User: Which surface of the DUF3783 domain-containing protein does this nanobody cover?

Target: MKQNGAVYFYNLNSERGRKIRMLCLTLGLKIRVVDRAQYTEAIGAIAGVPGYSLSGETYKGEGFEDEMLILKGFTGGMLDSFLHGFRKMKIQPVALKAVLTEANCGWNSLELHDELVKEHESMHSQTPSEVTDNKETE

Starting nanobody: QLQLVESGGGLVQAGGSLRLSCTASGSSRYMGWFRQGPGKEREFVAYIMWSSGRTYYADSVKGRFTISRDNAKNTLYLQMNSLKSEDTAVYYCAAEISLATGIYVWGKGTRVTVSS

Predicted complex (target, then binder):
């Protein structure tokens, strides 16, 4: 295992969060916690992406309570290993996850959270009606 | 299967303008433009969130390029003004299917050459 990926944790001061941290250590992934005070900073700035600088401004709003993960430096293989690790270690999934990309580095945590909630709700609304193999209702 | 087809590339003088189009075979929540210059890695240019209409630009194109869309035509646009030789590249339309995977569907690209 040689990847220099990092995982950014939102609202995961729980037993699940501890297990995910153990998984990260096992996979050689860096662990970072994102404080609500930084929620209006560009995610690329929080993650140290070249071209993004922390403004230093403190967000004082309500933020969000949902658990969320940002995955920096993940390839498809790394993502597969990470998700397999959840299954192997019997960690309940975190519904809101995003891979940090060139396109979303300029987003802040509030914007990313809003889009992930919309994406998650859209997938659940469509998945039960489109798949029909077990007829899940939402 | 989402398919993306770019058009509008060509040869243009420095300081000139060009408008790129990308026709999509279906909807996507997130669409944008990337480019790859000669001997360079592909780089982000501009992005639009379909639901909110919010736009994001690379610093190198801010103030010169404008991304927009036409929902009725399922078409994404990139208006490029004040073109520089550094803007010479193959421009790719891209759609991000899910934020959770970071996987893009790519068009074949359209070539833009800016001459002095």
């Amino acid at each position: 295992m040689k990847q220099n990926g990092a995982v950014y944790f939102y609202n995961l001061n729980s037993e699940r969060g501890r297990k995910i941290r153990m998984l990260c250590l096992t996979l050689g992934l860096k662990i970072r916690v994102v404080d609500r005070a930084q929620y209006t900073e560009a995610i690329g700035a929080i993650a140290g992406v070249p071209g993004y600088s922390l403004s230093g401004e403190t967000y004082k709003g309500e933020g969000f309570e949902d658990e969320m993960l940002i995955l920096k430096g993940f390839t498809g293989g790394m993502l597969d290993s990470f998700l397999h690790g959840f299954r192997k270690m019997k960690i309940q999934p975190v519904a809101l996850k995003a891979v940090l990309t060139e396109a979303n580095c300029g987003w802040n945590s509030l914007e990313l959270h809003d889009e992930l909630v919309k994406e998650h709700e859209s997938m659940h609304s469509q998945t039960p009606s489109e798949v029909t193999d077990n007829k899940e209702t939402e | 299967q989402l398919q993306l087809v770019e058009s509008g590339g060509g040869l243009v003088q420095a300081g000139g303008s060009l408008r790129l189009s990308c026709t999509a075979s279906g909807s996507s929540r997130y669409m944008g433009w990337f480019r790859q210059g000669p001997g360079k890695e592909r780089e982000f240019v501009a992005y639009i969130m379909w639901s909110s209409g919010r736009t994001y630009y690379a610093d190198s194109v801010k103030g010169r390029f404008t991304i927009s869309r036409d929902n009725a035509k399922n078409t994404l646009y990139l208006q490029m003004n004040s073109l520089k030789s550094e803007d010479t590249a193959v421009y790719y339309c891209a759609a991000e299917i899910s934020l959770a995977t970071g996987i893009y569907v790519w068009g074949k690209g359209t070539r833009v050459t800016v001459s002095s």

Model: It covers a strand and loop running from target V99 to W107, and an adjoining helix carrying the acidic E111, E115 and E119. Binder Y30, Y47, M49, Y56 and L99 gather around target W107, while binder R29 and R54 form salt bridges with target E115 and E111, respectively. Numbering is sequential along each chain and follows no antibody scheme.

Every structure and binding effect described here is computed, not measured. Each variant is compared with the incumbent, the best design so far.

User: What happens with R54W and A100Y together?

Model: Predicted affinity is far lower. Binder R54 pairs with target E111, and binder A100 grazes the target strand at K97, A98 and V99. The variant has no reliable pose, so its contacts are unknown. Losing the charge pair or crowding the strand with tyrosine could each be responsible.

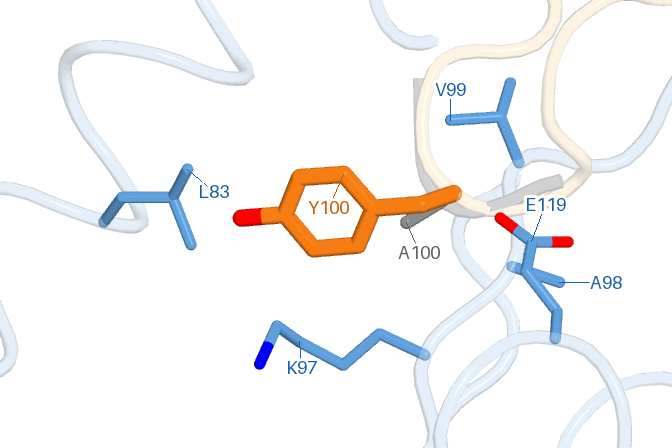
A100Y near target L83, K97, A98, V99 and E119, with the old side chain gray, the new one orange and target residues blue. Here and below, any dashes link polar atoms that lie close in one sampled model; some don't hold up in repeat predictions, and the text doesn't count them.

User: How about M49Y with G102Y?

Model: This pair is predicted to weaken binding greatly. Binder M49 rests against target W107 and E115, while binder G102 only brushes target V99 and T101. With both tyrosines, the nanobody cannot be placed with confidence. One or both rings may be too bulky.

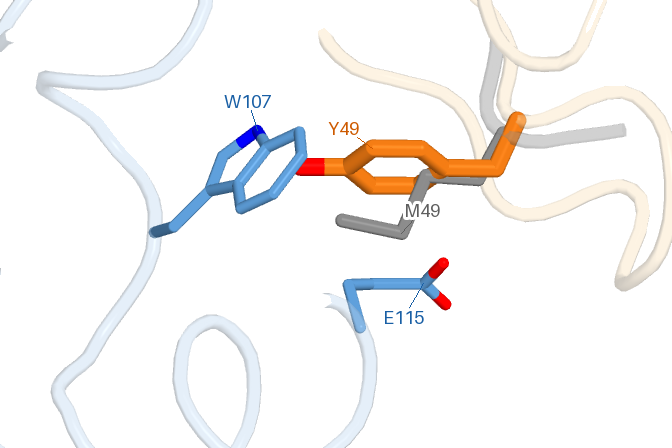
M49Y, with the variant laid onto the earlier design's pose, beside target W107 and E115.

User: And G102M alone?

Model: The predicted effect is negative. Methionine reaches target F74, T75 and V99, making more contact than glycine does. However, the hydrogen bonds from binder Y30 to target E115 and from binder Y104 to target T101 disappear. Making room for a side chain may shift the surrounding loop unfavorably.

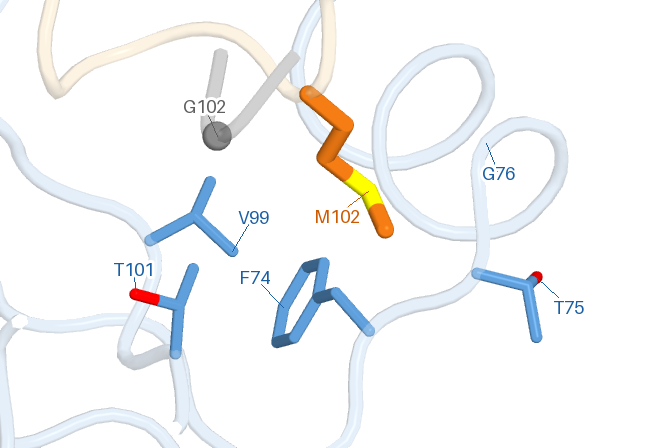
G102M with target F74, T75, G76, V99 and T101.

User: What does S52K do?

Model: Predicted affinity is about the same, so the starting design remains the incumbent. Binder S52 skims target E115. Lysine forms a salt bridge with target D114 but also approaches the positive target K118, and binder Y30 loses its hydrogen bond to target E119. The gain and the costs plausibly cancel.

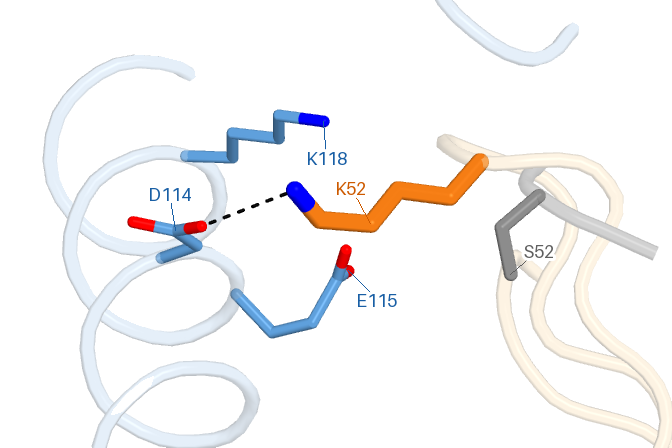
S52K with target D114, E115 and K118.

User: What about M49I?

Model: This swap is predicted to strengthen binding greatly, and the variant becomes the incumbent. Isoleucine lies against target W107 and E115, just as methionine does. Elsewhere, binder R29 gains contact with target E119, and binder Y30 loses its hydrogen bond to target E115. These contacts hardly explain so large a gain. Perhaps the branched, less flexible side chain fills the same space while giving up less freedom on binding.

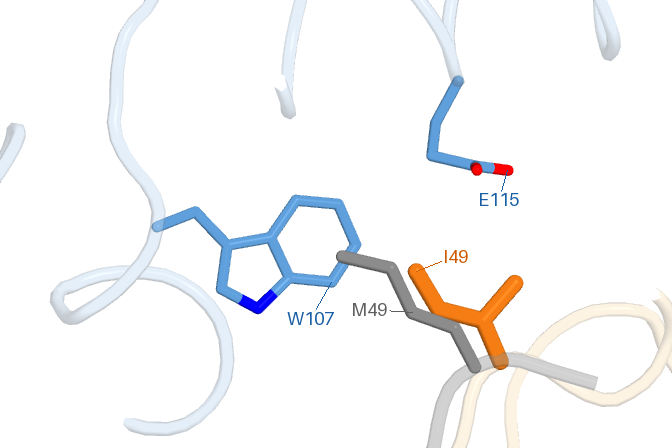
M49I with target W107 and E115.

User: With I49 in place, how do E96D and L99Y fare?

Model: They are expected to reduce affinity sharply. Binder E96 has only a glancing contact with target T101. Binder L99 nestles against target W107, E115 and L116, and its backbone hydrogen-bonds to target E119 and to the backbone of target V99. No dependable pose emerges for the variant. An oversized ring at 99 is the likelier cause, though the swaps are not separated.

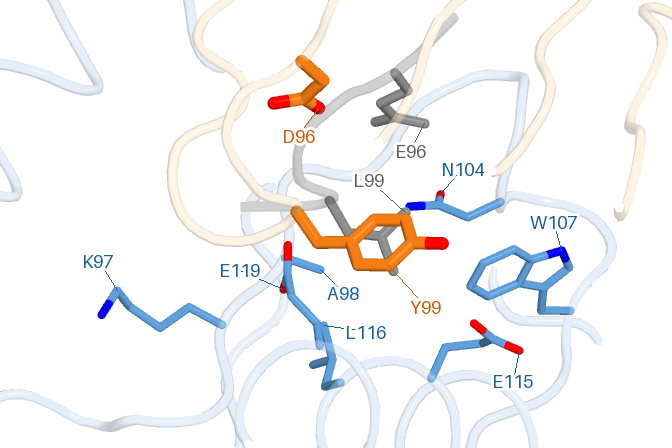
L99Y and E96D with target K97, A98, N104, W107, E115, L116 and E119.

User: What is the effect of I49G?

Model: Predicted affinity is lower, so I49 stays. Glycine gives up isoleucine's contact with target W107 and scarcely reaches target E115, while binder R29 loses its salt bridge to that glutamate. This suggests that position 49 needs enough nonpolar bulk to cover the tryptophan.

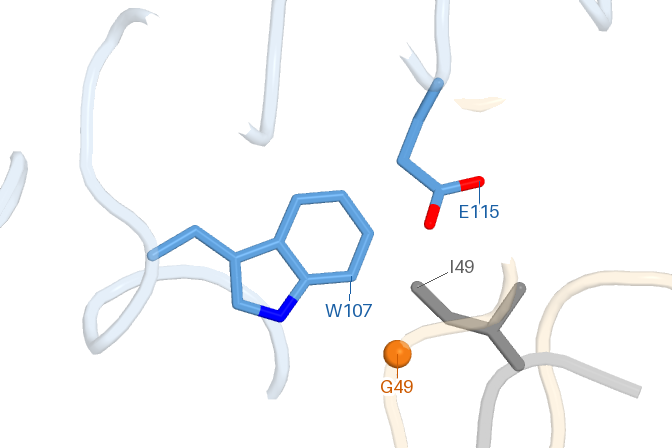
I49G with target W107 and E115.

User: And L99D?

Model: The predicted effect is strongly negative. Leucine sits between target W107 and L116, whereas the aspartate variant has no trustworthy pose. Aspartate would bring a negative charge into a largely nonpolar site flanked by target E115 and E119, probably combining lost packing with repulsion.

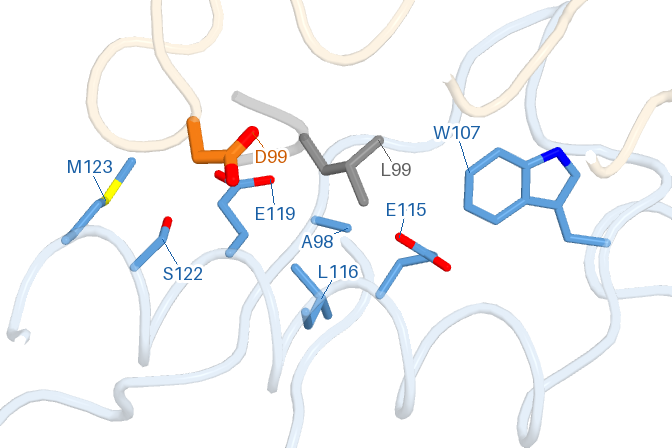
L99D, with the variant laid onto the earlier design's pose, among target residues including W107, E115, L116 and E119.

User: How does L99I compare with the incumbent?

Model: It is predicted to weaken binding. Isoleucine keeps leucine's packing partners and backbone hydrogen bonds, but the neighbors rearrange. Binder R29 trades its salt bridge with target E115 for a hydrogen bond to target S122, and binder Y30 moves its hydrogen bond from target E119 to E115. The site appears sensitive to where the side chain branches, even at equal size.

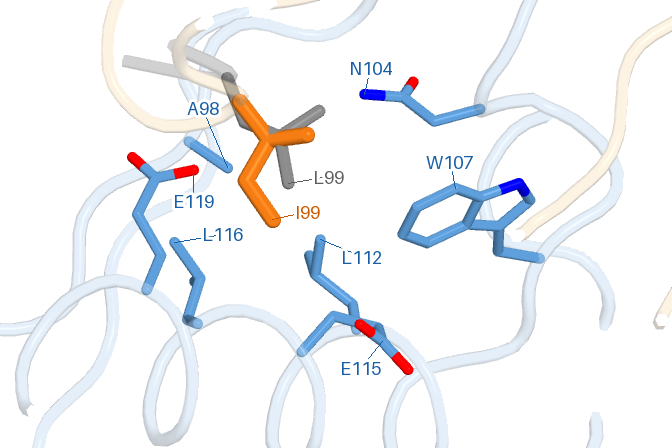
L99I with target A98, N104, W107, L112, E115, L116 and E119.

User: What about R29E with L99M?

Model: Predicted affinity is much lower. In the incumbent, binder R29 pairs with target E115 and lies along target K118 and E119. The variant's pose is too uncertain to read. Glutamate could be repelled by this acidic helix, and methionine may fit leucine's site poorly, but neither can be blamed alone.

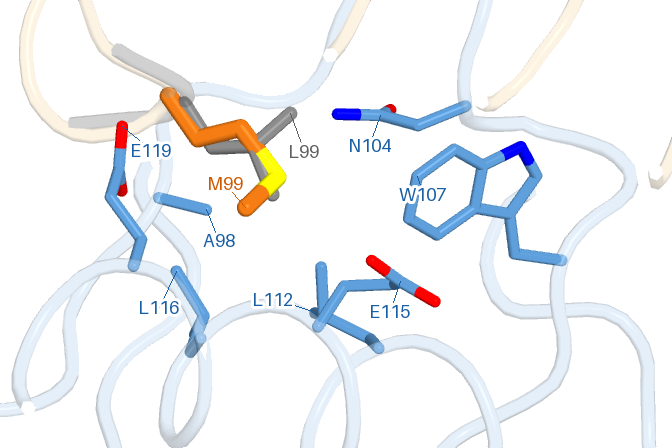
L99M with target A98, N104, W107, L112, E115, L116 and E119.

User: And L99Y combined with G102W?

Model: That combination is expected to reduce affinity greatly. Large rings replace both the closely packed binder L99 and binder G102, which sits lightly by target V99 and T101. No convincing pose results. Crowding would fit the other aromatic variants at these positions, although each also carries a second swap.

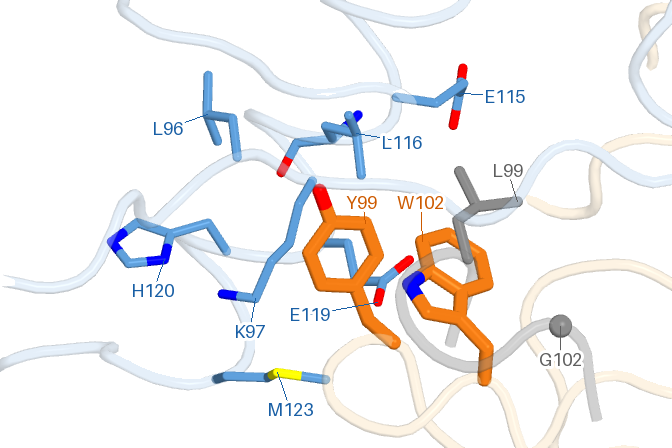
L99Y and G102W, with the variant laid onto the earlier design's pose, near target L96, K97, E115, L116, E119, H120 and M123.

User: What does I97Q do?

Model: Predicted affinity is higher, and Q97 joins I49 in the incumbent. Binder I97 has no persistent target contact, and glutamine only grazes target E119. Binder Y30 gains packing against that glutamate, while binder R29 leaves target E115 and K118 for a hydrogen bond to target S122. A polar residue may suit this acidic edge, but the contacts offer no clear explanation.

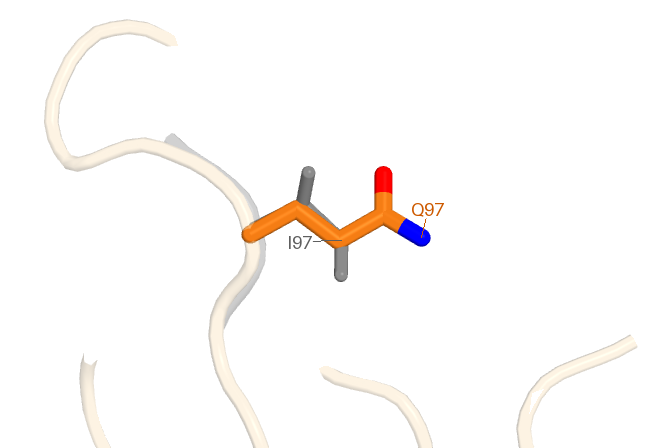
I97Q, with no target residue close enough to be drawn.

User: How about W50L?

Model: The predicted effect is roughly neutral, and the incumbent keeps W50. Neither residue makes lasting contact with the target, which may explain the tolerance. Binder R54 gains packing against target E111, without evident benefit.

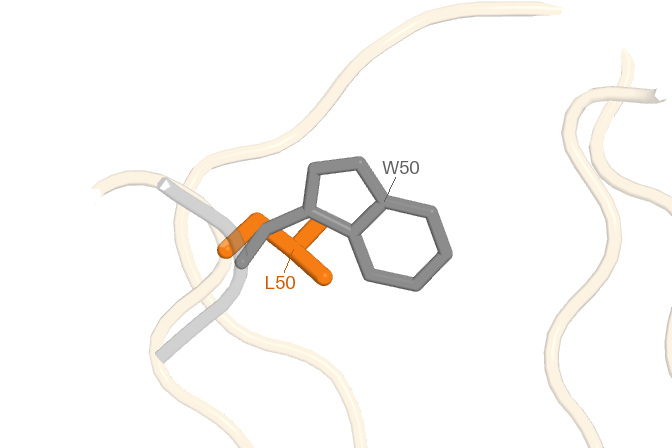
W50L, with no target residue near enough to show.

User: And Y30K?

Model: This swap is predicted to weaken binding severely. Binder Y30 lies against target W107, E115 and E119 and hydrogen-bonds to E119. With lysine, no pose can be assigned reliably. A positive charge might seem suited to the glutamates, but it apparently cannot replace tyrosine's broad ring and hydroxyl.

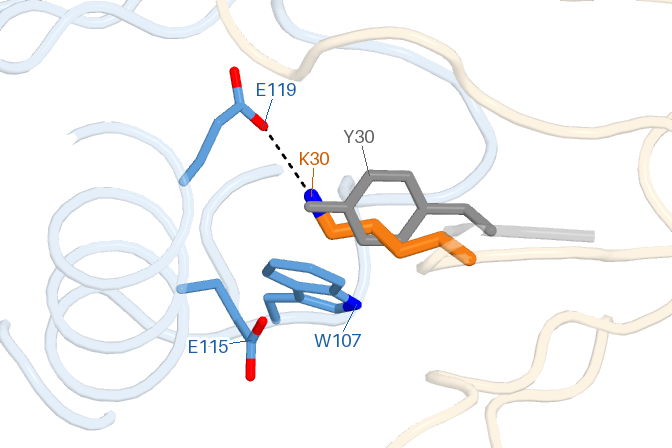
Y30K with target W107, E115 and E119.

User: What happens with E96Q and Y104F?

Model: Together they are expected to enhance affinity, and both are carried forward. Binder Y104 hydrogen-bonds to target T101, whereas phenylalanine, lacking the hydroxyl, settles against target T101 and A103. Binder R54 also gains packing against target E111. Binder position 96 has no stable target contact before or after, though removing its negative charge could help near an acidic surface. Either swap, or both, may supply the gain.

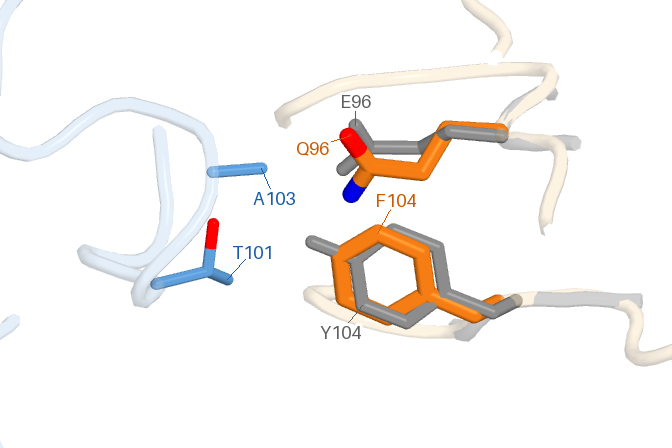
Y104F and E96Q with target T101 and A103.

User: Which design is best overall?

Model: The one carrying M49I, E96Q, I97Q and Y104F. Its predicted affinity is far higher than the starting design's, and its interface is modelled with confidence.

Final sequence: QLQLVESGGGLVQAGGSLRLSCTASGSSRYMGWFRQGPGKEREFVAYIIWSSGRTYYADSVKGRFTISRDNAKNTLYLQMNSLKSEDTAVYYCAAQQSLATGIFVWGKGTRVTVSS

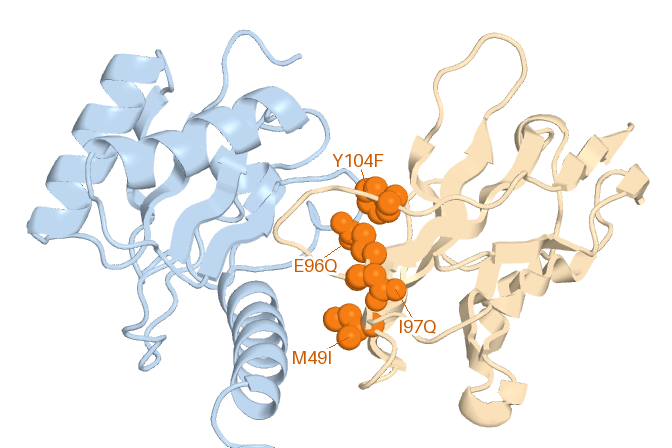
The whole final complex, with the target pale blue, the binder pale orange and side chains that differ from the start as orange spheres.

User: So what does this target want from a binder?

Model: The predictions favor closely fitted nonpolar and aromatic cover around target W107. That means isoleucine at binder position 49, tyrosine at 30, and leucine at 99, whose backbone also pairs with target V99. Binder Y47 and Y56 complete the cover, though neither is varied here.

Around this core, the favored design meets the acidic helix with polar partners: binder R54 and Y56 at target E111, and binder Y30 and S98 at target E119. Binder F44 and F104 lie on the target loop from T101 to A103. Glutamine is favored at binder 97, while Q96 and F104 are supported only as a pair.

The predictions argue against aspartate or isoleucine at binder 99, glycine at 49, lysine at 30 and methionine in place of G102. Aromatic rings at 49, 99, 100 or 102, and replacing R29 or R54, also call for caution, although that evidence comes only from paired swaps.